The starting design is a 75-residue minibinder that lays helices 1 and 3 against a mostly helical surface of its target, the ribosomal processing cysteine protease Prp from Candidatus Fermentithermobacillaceae bacterium. All structures and binding effects here come from computation, not measurement.

Target sequence: MVRARLLRKPAAVASGRAVLCGYVVEGHAGHGKHGSDIVCAAVSAISQTILFALQDILGESEVECRVEEGDMRVCIAPDKAAEEGPKALLKAFELGMRSIAHSYPQSVRIDDTGH

Starting design: SVEEVIEHFAEAVAPALQYAYGISDEDREDYYELVLEKARELVAEEGEDDEIGVAAALARNALSIAAAVFEEKNQ

Structure prediction before any mutation:
């Protein structure tokens, strides 16, 4: 099971409304079964592509990132996440992961509880 | 650059497919090249011409690209 957690925090530029400002990806999609293996590839691709794009447009110092075996955490300042570019990237992460979770609900779960 | 975004996407997909299916290092290079081809086709179809738009399009379509690459290599 892969768990994708959406990180939302209040942004001053959004009048204190919570904005999507990061994500955590944990776990593995399966045991090497055919369908689960493609899910792992897709999850990895989304996670790493969005991280690279955020670092490219904001600079590495503006992107908090921790990568461990099977785990990835990415976070940027909420006011930065409210800007058009980073906002679009983080929304794309959410949409891509939700699409996978819809197609493979036993392999990917989305946690969007604001913690 | 746009090309760097596409390359990083392929670098994420190809090793994940290799791990998942026990693909040799040599065959992984073929998968990598095919991912690049599929990703470039998608980006052109979406009409994206900057890093943000390209990364977003690839993220939304990551599953279908990975599946298409695997299916083509296993025909």
């Amino acid at each position: 099971m892969v768990r994708a957690r959406l990180l939302r925090k209040p942004a001053a530029v959004a009048s204190g409304r919570a904005v999507l400002c990061g994500y955590v990806v944990e776990g593995h999609a399966g045991h090497g079964k055919h369908g689960s293996d493609i899910v792992c590839a897709a999850v990895s691709a989304i996670s790493q592509t969005i991280l690279f794009a955020l670092q490219d447009i904001l600079g590495e110092s503006e992107v908090e990132c921790r990568v461990e075996e099977g785990d990835m955490r990415v976070c940027i300042a909420p006011d930065k996440a409210a800007e058009e570019g980073p906002k679009a990237l983080l929304k794309a992460f959410e949409l891509g992961m939700r699409s996978i979770a819809h197609s493979y609900p036993q392999s990917v779960r989305i946690d969007d509880t604001g913690h | 650059s746009v090309e760097e975004v596409i390359e990083h996407f392929a670098e994420a997909v190809a090793p994940a497919l290799q791990y998942a299916y026990g693909i040799s290092d040599e065959d992984r290079e073929d998968y990598y090249e095919l991912v690049l081809e599929k990703a470039r086709e998608l980006v052109a179809e979406e009409g994206e011409d900057d890093e943000i738009g390209v990364a977003a399009a690839l993220a939304r379509n990551a599953l279908s690209i990975a599946a298409a690459v695997f299916e083509e290599k296993n025909q």

Along binder helix 1, E4, V5 and H8 gather around target F52, F9 and A12 meet target A45, A16 and L17 cover target A41, and A20 and Y21 reach target D37. On helix 3, I52, A59, A62, L63 and A67 follow a largely hydrophobic stretch from target I57 to target I38. Residues belong to the binder unless marked as the target's.

The first mutant is S1R/Y21V/R60F/L63K. S1 grazes target D56, Y21 rests on target D37 and I38, R60 brushes target G96, and L63 sits among target I38, A42, I100 and Y104. Benchmarked against the start, it ranks lower for predicted binding. V21 has no stable partner and K63 loses target I38, although F60 reaches target L95. A charge in the hydrophobic site at position 63 is a plausible cost.

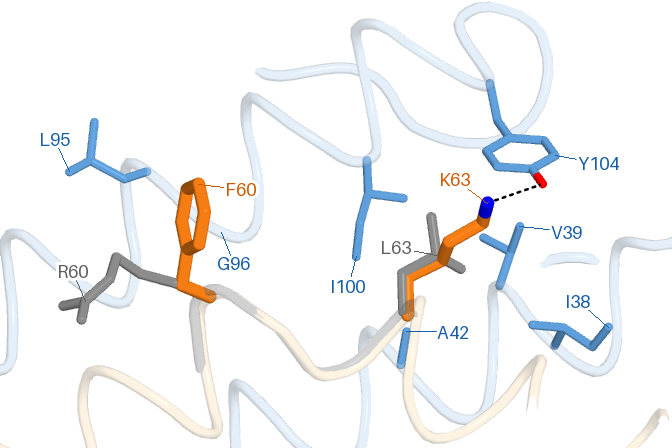
L63K and R60F near target I38, A42, L95, I100 and Y104, with old side chains gray, new ones orange and target residues blue. In every panel, a dashed line is a polar contact in that particular model; a bond that most other predictions lack is treated as absent in the text.

V5S/F70V changes a valine lying against target F52 and a phenylalanine skimming target I38. If tested, it should come out ahead of the start, and it becomes the current lead. S5 only grazes target F52, while V70 settles onto target I38 in place of A67. Valine may fit there better than the ring, but either mutation could be responsible.

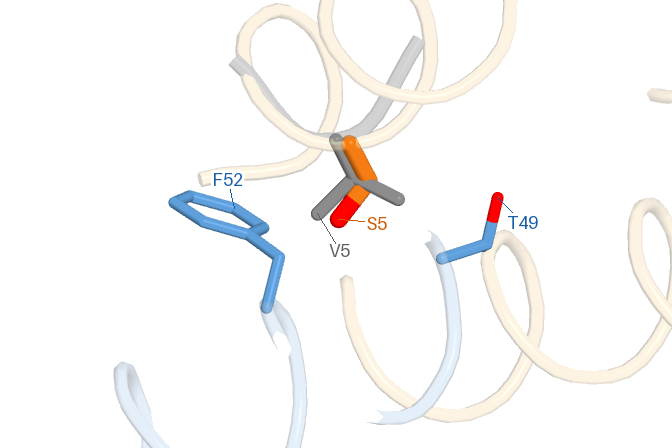
V5S beside target T49 and F52.

In I52Y/V70I, the outgoing I52 touches target I57, G85 and L89, and V70 touches target I38. The takeaway is that predicted binding deteriorates sharply. Y52 keeps only target I57, and I70 has little contact with target I38. Both sites may lack room for these larger side chains.

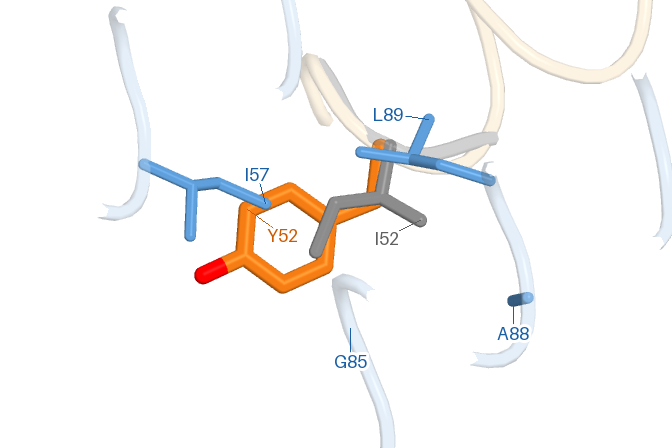
I52Y among target I57, G85, A88 and L89.

Y21P/E51T replaces a tyrosine now resting on target S36 and I38, and a glutamate pressed against the similarly charged target D56. It ranks about equally with the current lead for predicted binding and is not kept. T51 meets target A53, while P21 makes no lasting contact. Relief from repulsion may offset the lost packing.

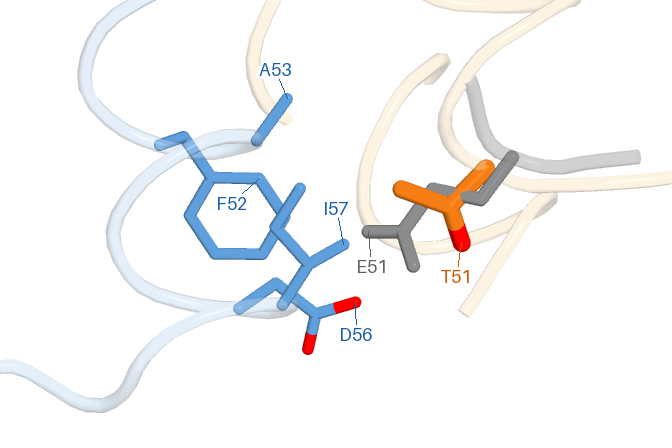
E51T near target F52, A53, D56 and I57.

Y21K/I52V alters the same tyrosine, on target S36 and I38, and the isoleucine on target I57, G85 and L89. This mutant is expected to come out ahead of the current lead, and both mutations carry forward. K21 forms a salt bridge with target D37, and V52 keeps the isoleucine's partners with less bulk. The charge pair is an appealing explanation, though the valine may contribute.

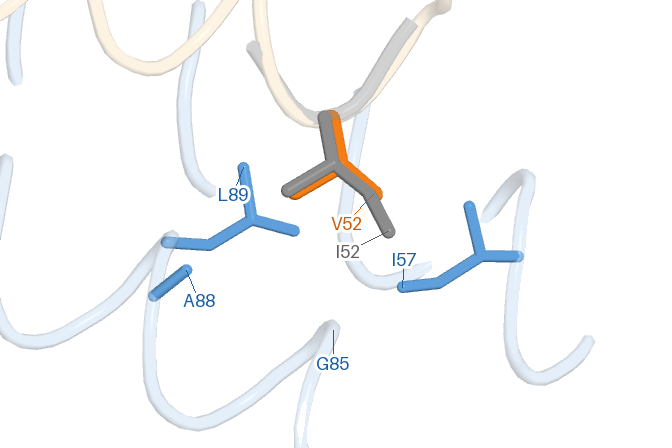
I52V among target I57, G85, A88 and L89.

A55V/A66R changes two alanines: A55 lightly touches target T49, I50, A53 and L89, and A66 lies against target I38. Here, predicted binding deteriorates greatly. The mutant cannot be placed reliably on the target, so there are no new contacts to read. Valine might crowd position 55, or arginine might be too long and polar for position 66.

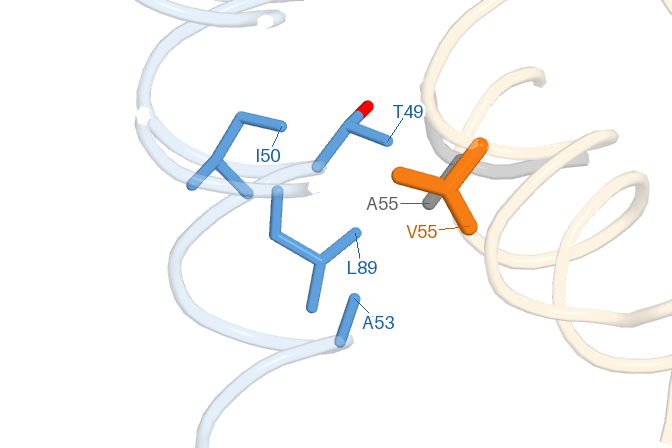
A55V facing target T49, I50, A53 and L89.

E51N/L63Q puts amides in place of the glutamate beside target D56 and the leucine among target I38, A42, I100 and Y104. Against the current lead, it ranks far lower for predicted binding. N51 hydrogen-bonds to target D56. Q63 hydrogen-bonds to target S103 and the target I100 backbone, but loses target I38 and A42. Polar groups must shed water to enter an interface, and these bonds probably fail to repay that cost and the lost packing.

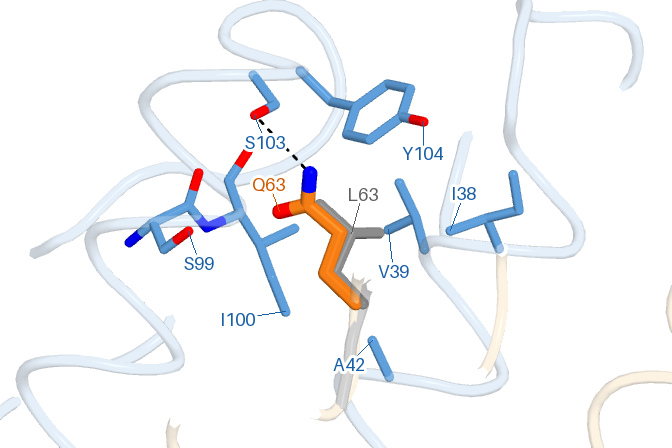
L63Q with target I38, A42, I100, S103 and Y104.

A12W/E51Y brings aromatic rings to where A12 meets target A45 and Q48 and E51 meets target D56. If tested, it should fall far behind the current lead. Y51 spreads over target A53, D56 and I57, but W12 loses target A45 and E4 leaves target F52. The tryptophan may be propping helix 1 away from the surface.

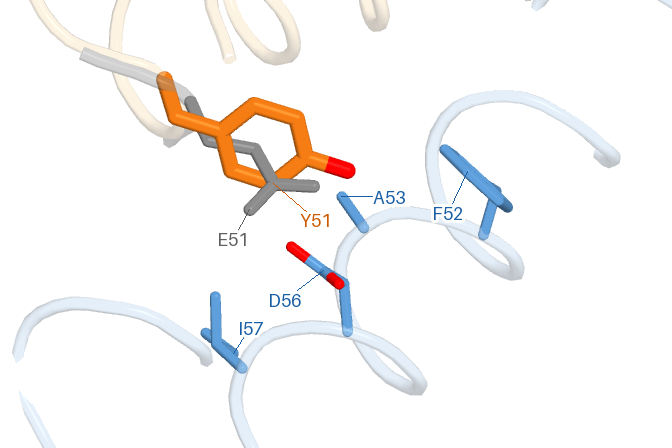
E51Y near target F52, A53, D56 and I57.

E4L/E51G/R60V/V70N replaces E4 on target F52, E51 on target D56, R60 on target A92 and L95, and V70 on target I38. The upshot is a steep drop in predicted binding. No dependable bound arrangement emerges. Glycine may loosen helix 3, and asparagine may suit target I38 poorly, but the effects cannot be separated.

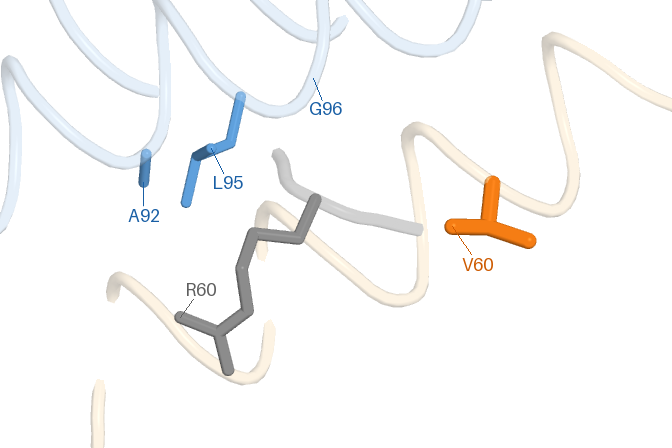
R60V near target A92, L95 and G96, with the mutant laid onto the earlier design's pose.

In H8R/A16S/R60E/A66V, the outgoing H8 touches target F52, A16 touches target A41, R60 touches target A92 and L95, and A66 touches target I38. Benchmarked against the current lead, it ranks higher for predicted binding and takes its place. R8 and E60 keep the same partners, S16 adds a hydrogen bond to the target A41 backbone, and V66 spans target I38, A41 and A42. The small additions at 16 and 66 plausibly fill available space, though neither is tested alone.

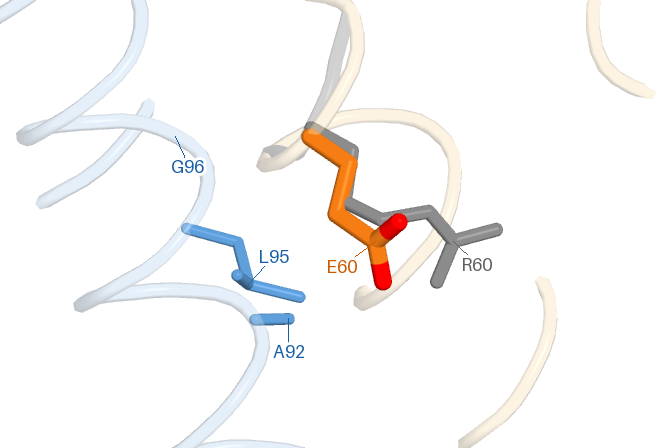
R60E beside target A92, L95 and G96.

S1G/Y19K changes a serine with a backbone hydrogen bond to target D56 and a tyrosine with no regular target partner. It is expected to come out level with the current lead and is set aside. G1 keeps the bond, and K19 also stays off the target, which probably explains the tie.

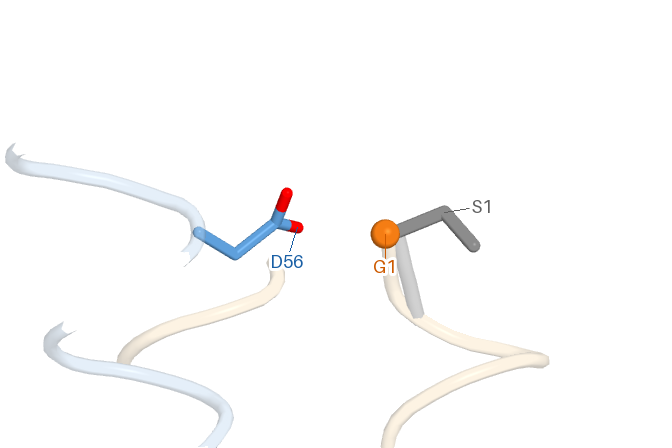
S1G beside target D56.

E51F/V52I/A59N/A62V falls entirely on helix 3. E51 touches target D56; V52 touches target I57, G85 and L89; A59 touches target I46, I50 and A92; and A62 touches target A42 and I46. The takeaway is that computed binding deteriorates severely. The complex is too uncertain to assign contacts. Since isoleucine at 52 was tolerated earlier, suspicion falls on the other changes, particularly enlarging the two alanines.

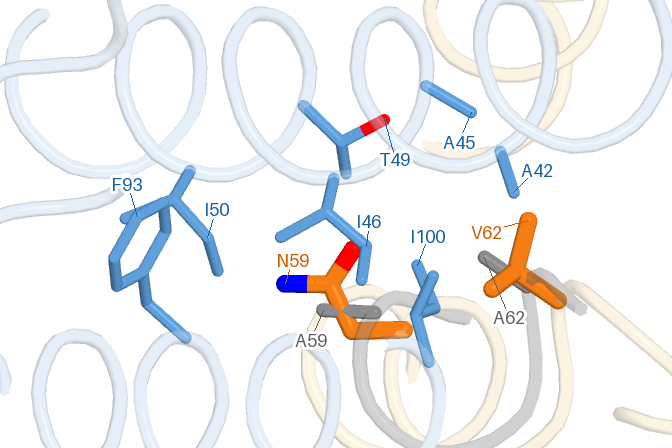
A59N and A62V among target A42, A45, I46, T49 and I50.

E4I/A59I puts isoleucine where E4 meets target F52 and where A59 nestles against target I46, I50 and A92. It ranks far below the current lead for predicted binding. With no trustworthy placement, the cause is uncertain, but position 59 may be too tight for a larger side chain, even a hydrophobic one.

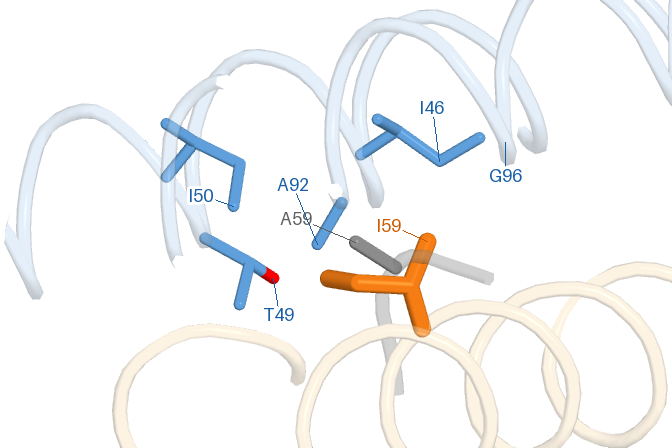
A59I among target I46, T49, I50, A92 and G96.

S1G/I23L alters two loop residues: S1, with its backbone bond to target D56, and I23, which has no persistent target contact. If tested, it should finish ahead of the current lead, so both mutations are kept. G1 retains the bond, L23 stays off the target, and L63 loses target A42. These contacts do not explain the gain.

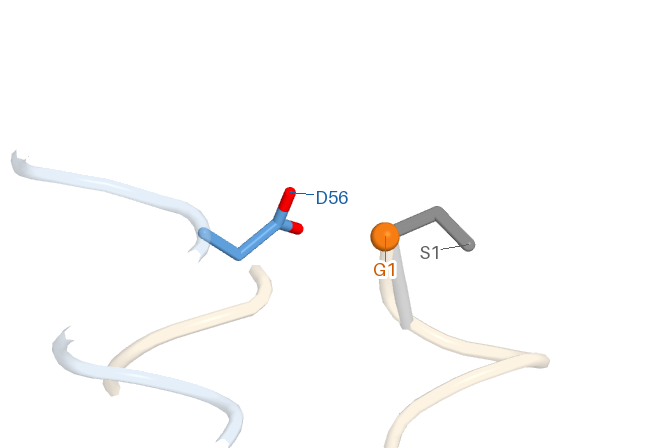
S1G next to target D56.

In S5V/E51S/E60I/V66A, the outgoing S5 grazes target F52, E51 meets target D56, E60 lies on target A92 and L95, and V66 covers target I38, A41 and A42. Modelled binding deteriorates greatly. No clear binding mode is found. Positions 5 and 66 merely regain their starting residues, so the changes at 51 and 60, or the combination, may be responsible.

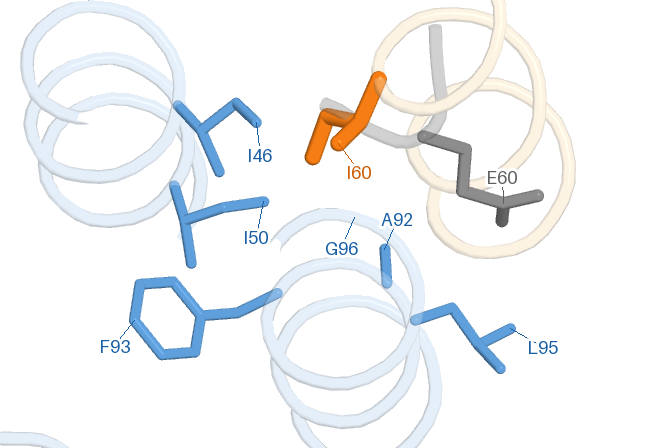
E60I near target I46, I50, A92, L95 and G96.

A59E/E60Q shifts an acid along helix 3, where A59 faces target I46, I50 and A92 and E60 faces target A92 and L95. Compared with the current lead, it ranks much lower for predicted binding. E59 keeps the alanine's partners and adds target F93, while Q60 only skims target A92. Burying a charge among hydrophobic residues likely costs more than the added contact returns.

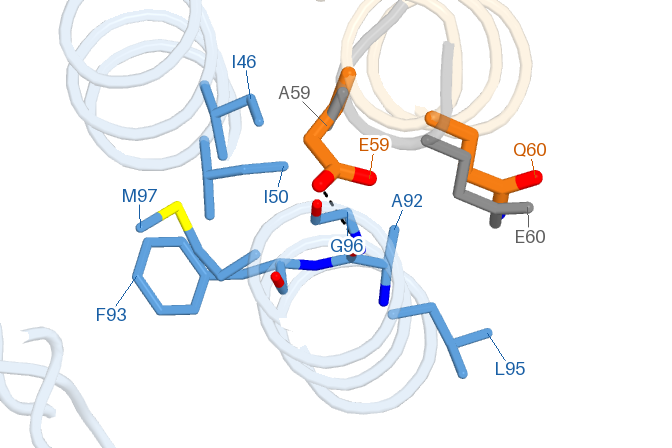
A59E and E60Q with target I46, I50, A92, F93 and L95.

S16W/E51N replaces the serine bonded to the target A41 backbone and the glutamate against target D56. It is expected to trail the current lead by a wide margin. W16 touches target H28, C40 and A41 but gives up the serine's bond, and N51 hydrogen-bonds to target D56. G1, L17 and A67 also lose contacts, suggesting that the large ring shifts the binder.

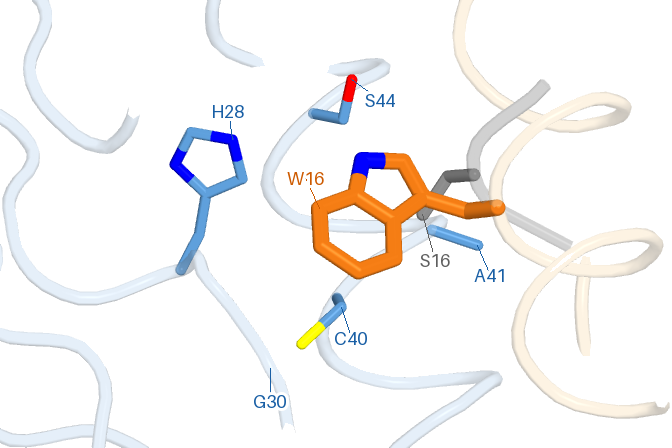
S16W near target H28, C40, A41 and S44.

S16Y/K21H/V52I/A67L changes the serine bonded to target A41, the lysine paired with target D37, the valine on target I57, G85 and L89, and the alanine on target I38. The upshot is that predicted binding deteriorates. Y16 lies on target C40, A41 and S44, I52 and L67 keep the same partners, and A12 gains a backbone hydrogen bond to target S44. Losing the serine's bond and the salt bridge probably outweighs the additions.

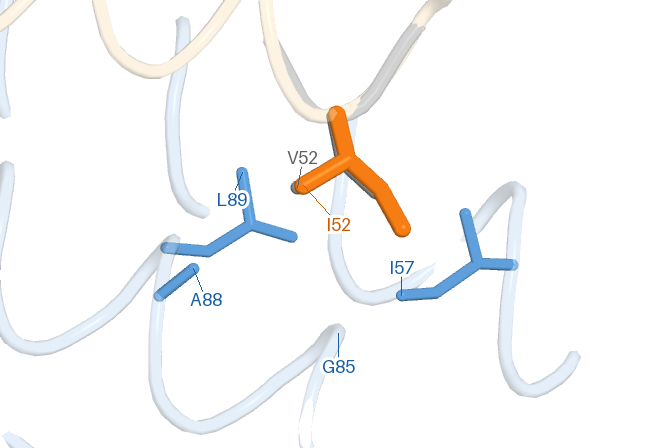
V52I among target I57, G85, A88 and L89.

A12R/A56D places charges where A12 sits on target A45 and Q48 and where A56 brushes target A88, L89 and A92. Benchmarked against the current lead, it ranks far lower for predicted binding. Its position on the target is unresolved. Arginine may be too large at 12, as tryptophan seemed to be, and the new aspartate would face a nonpolar patch.

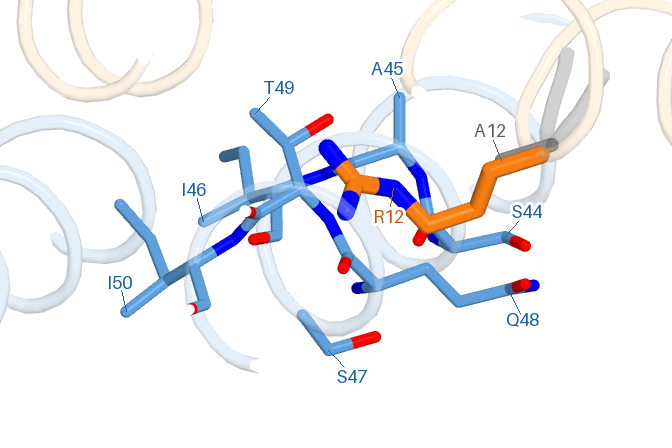
A12R near target S44, A45, Q48 and T49, with the mutant laid onto the earlier design's pose.

The best design overall is the lead produced by S1G/I23L, which differs from the start by S1G/V5S/H8R/A16S/Y21K/I23L/I52V/R60E/A66V/F70V. Its predicted binding is far better than the starting design's, and its interface is modelled with confidence.

Final design: GVEESIERFAEAVAPSLQYAKGLSDEDREDYYELVLEKARELVAEEGEDDEVGVAAALAENALSIVAAVVEEKNQ

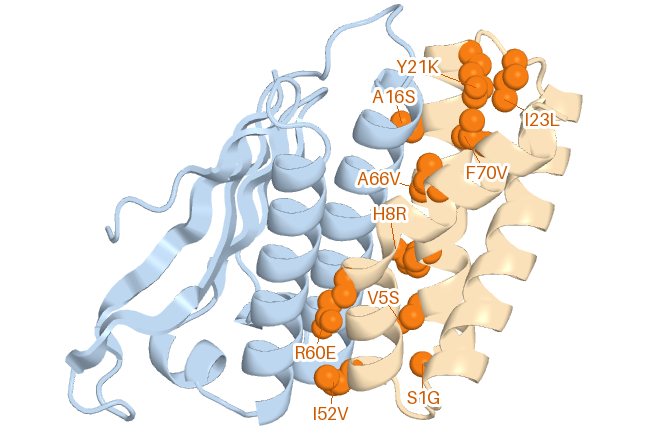
The whole final complex, with the target pale blue, the binder pale orange and side chains that differ from the start as orange spheres.

Against this target, the predictions favor two helices held close by compact side chains. On helix 3, that means alanine at 59 and 62 over target I46, valine at 52 against target I57 and L89, leucine at 63 beside target I100 and Y104, and V66, A67 and V70 around target I38. On helix 1, they favor F9 and a small A12 over target A45, with E4 and R8 against target F52. Polar groups fit where they have a partner and cost little packing, as with serine at 16 for the target A41 backbone and lysine at 21 for target D37.

Because the mutations came in groups, each preference is an inference. The predictions disfavor mutants with added bulk at 12 or 59, aromatic rings at 16 or 52, or polar and charged side chains at 59 or 63. Even new hydrogen bonds or extra contacts are not expected to help when they disturb the close hydrophobic fit.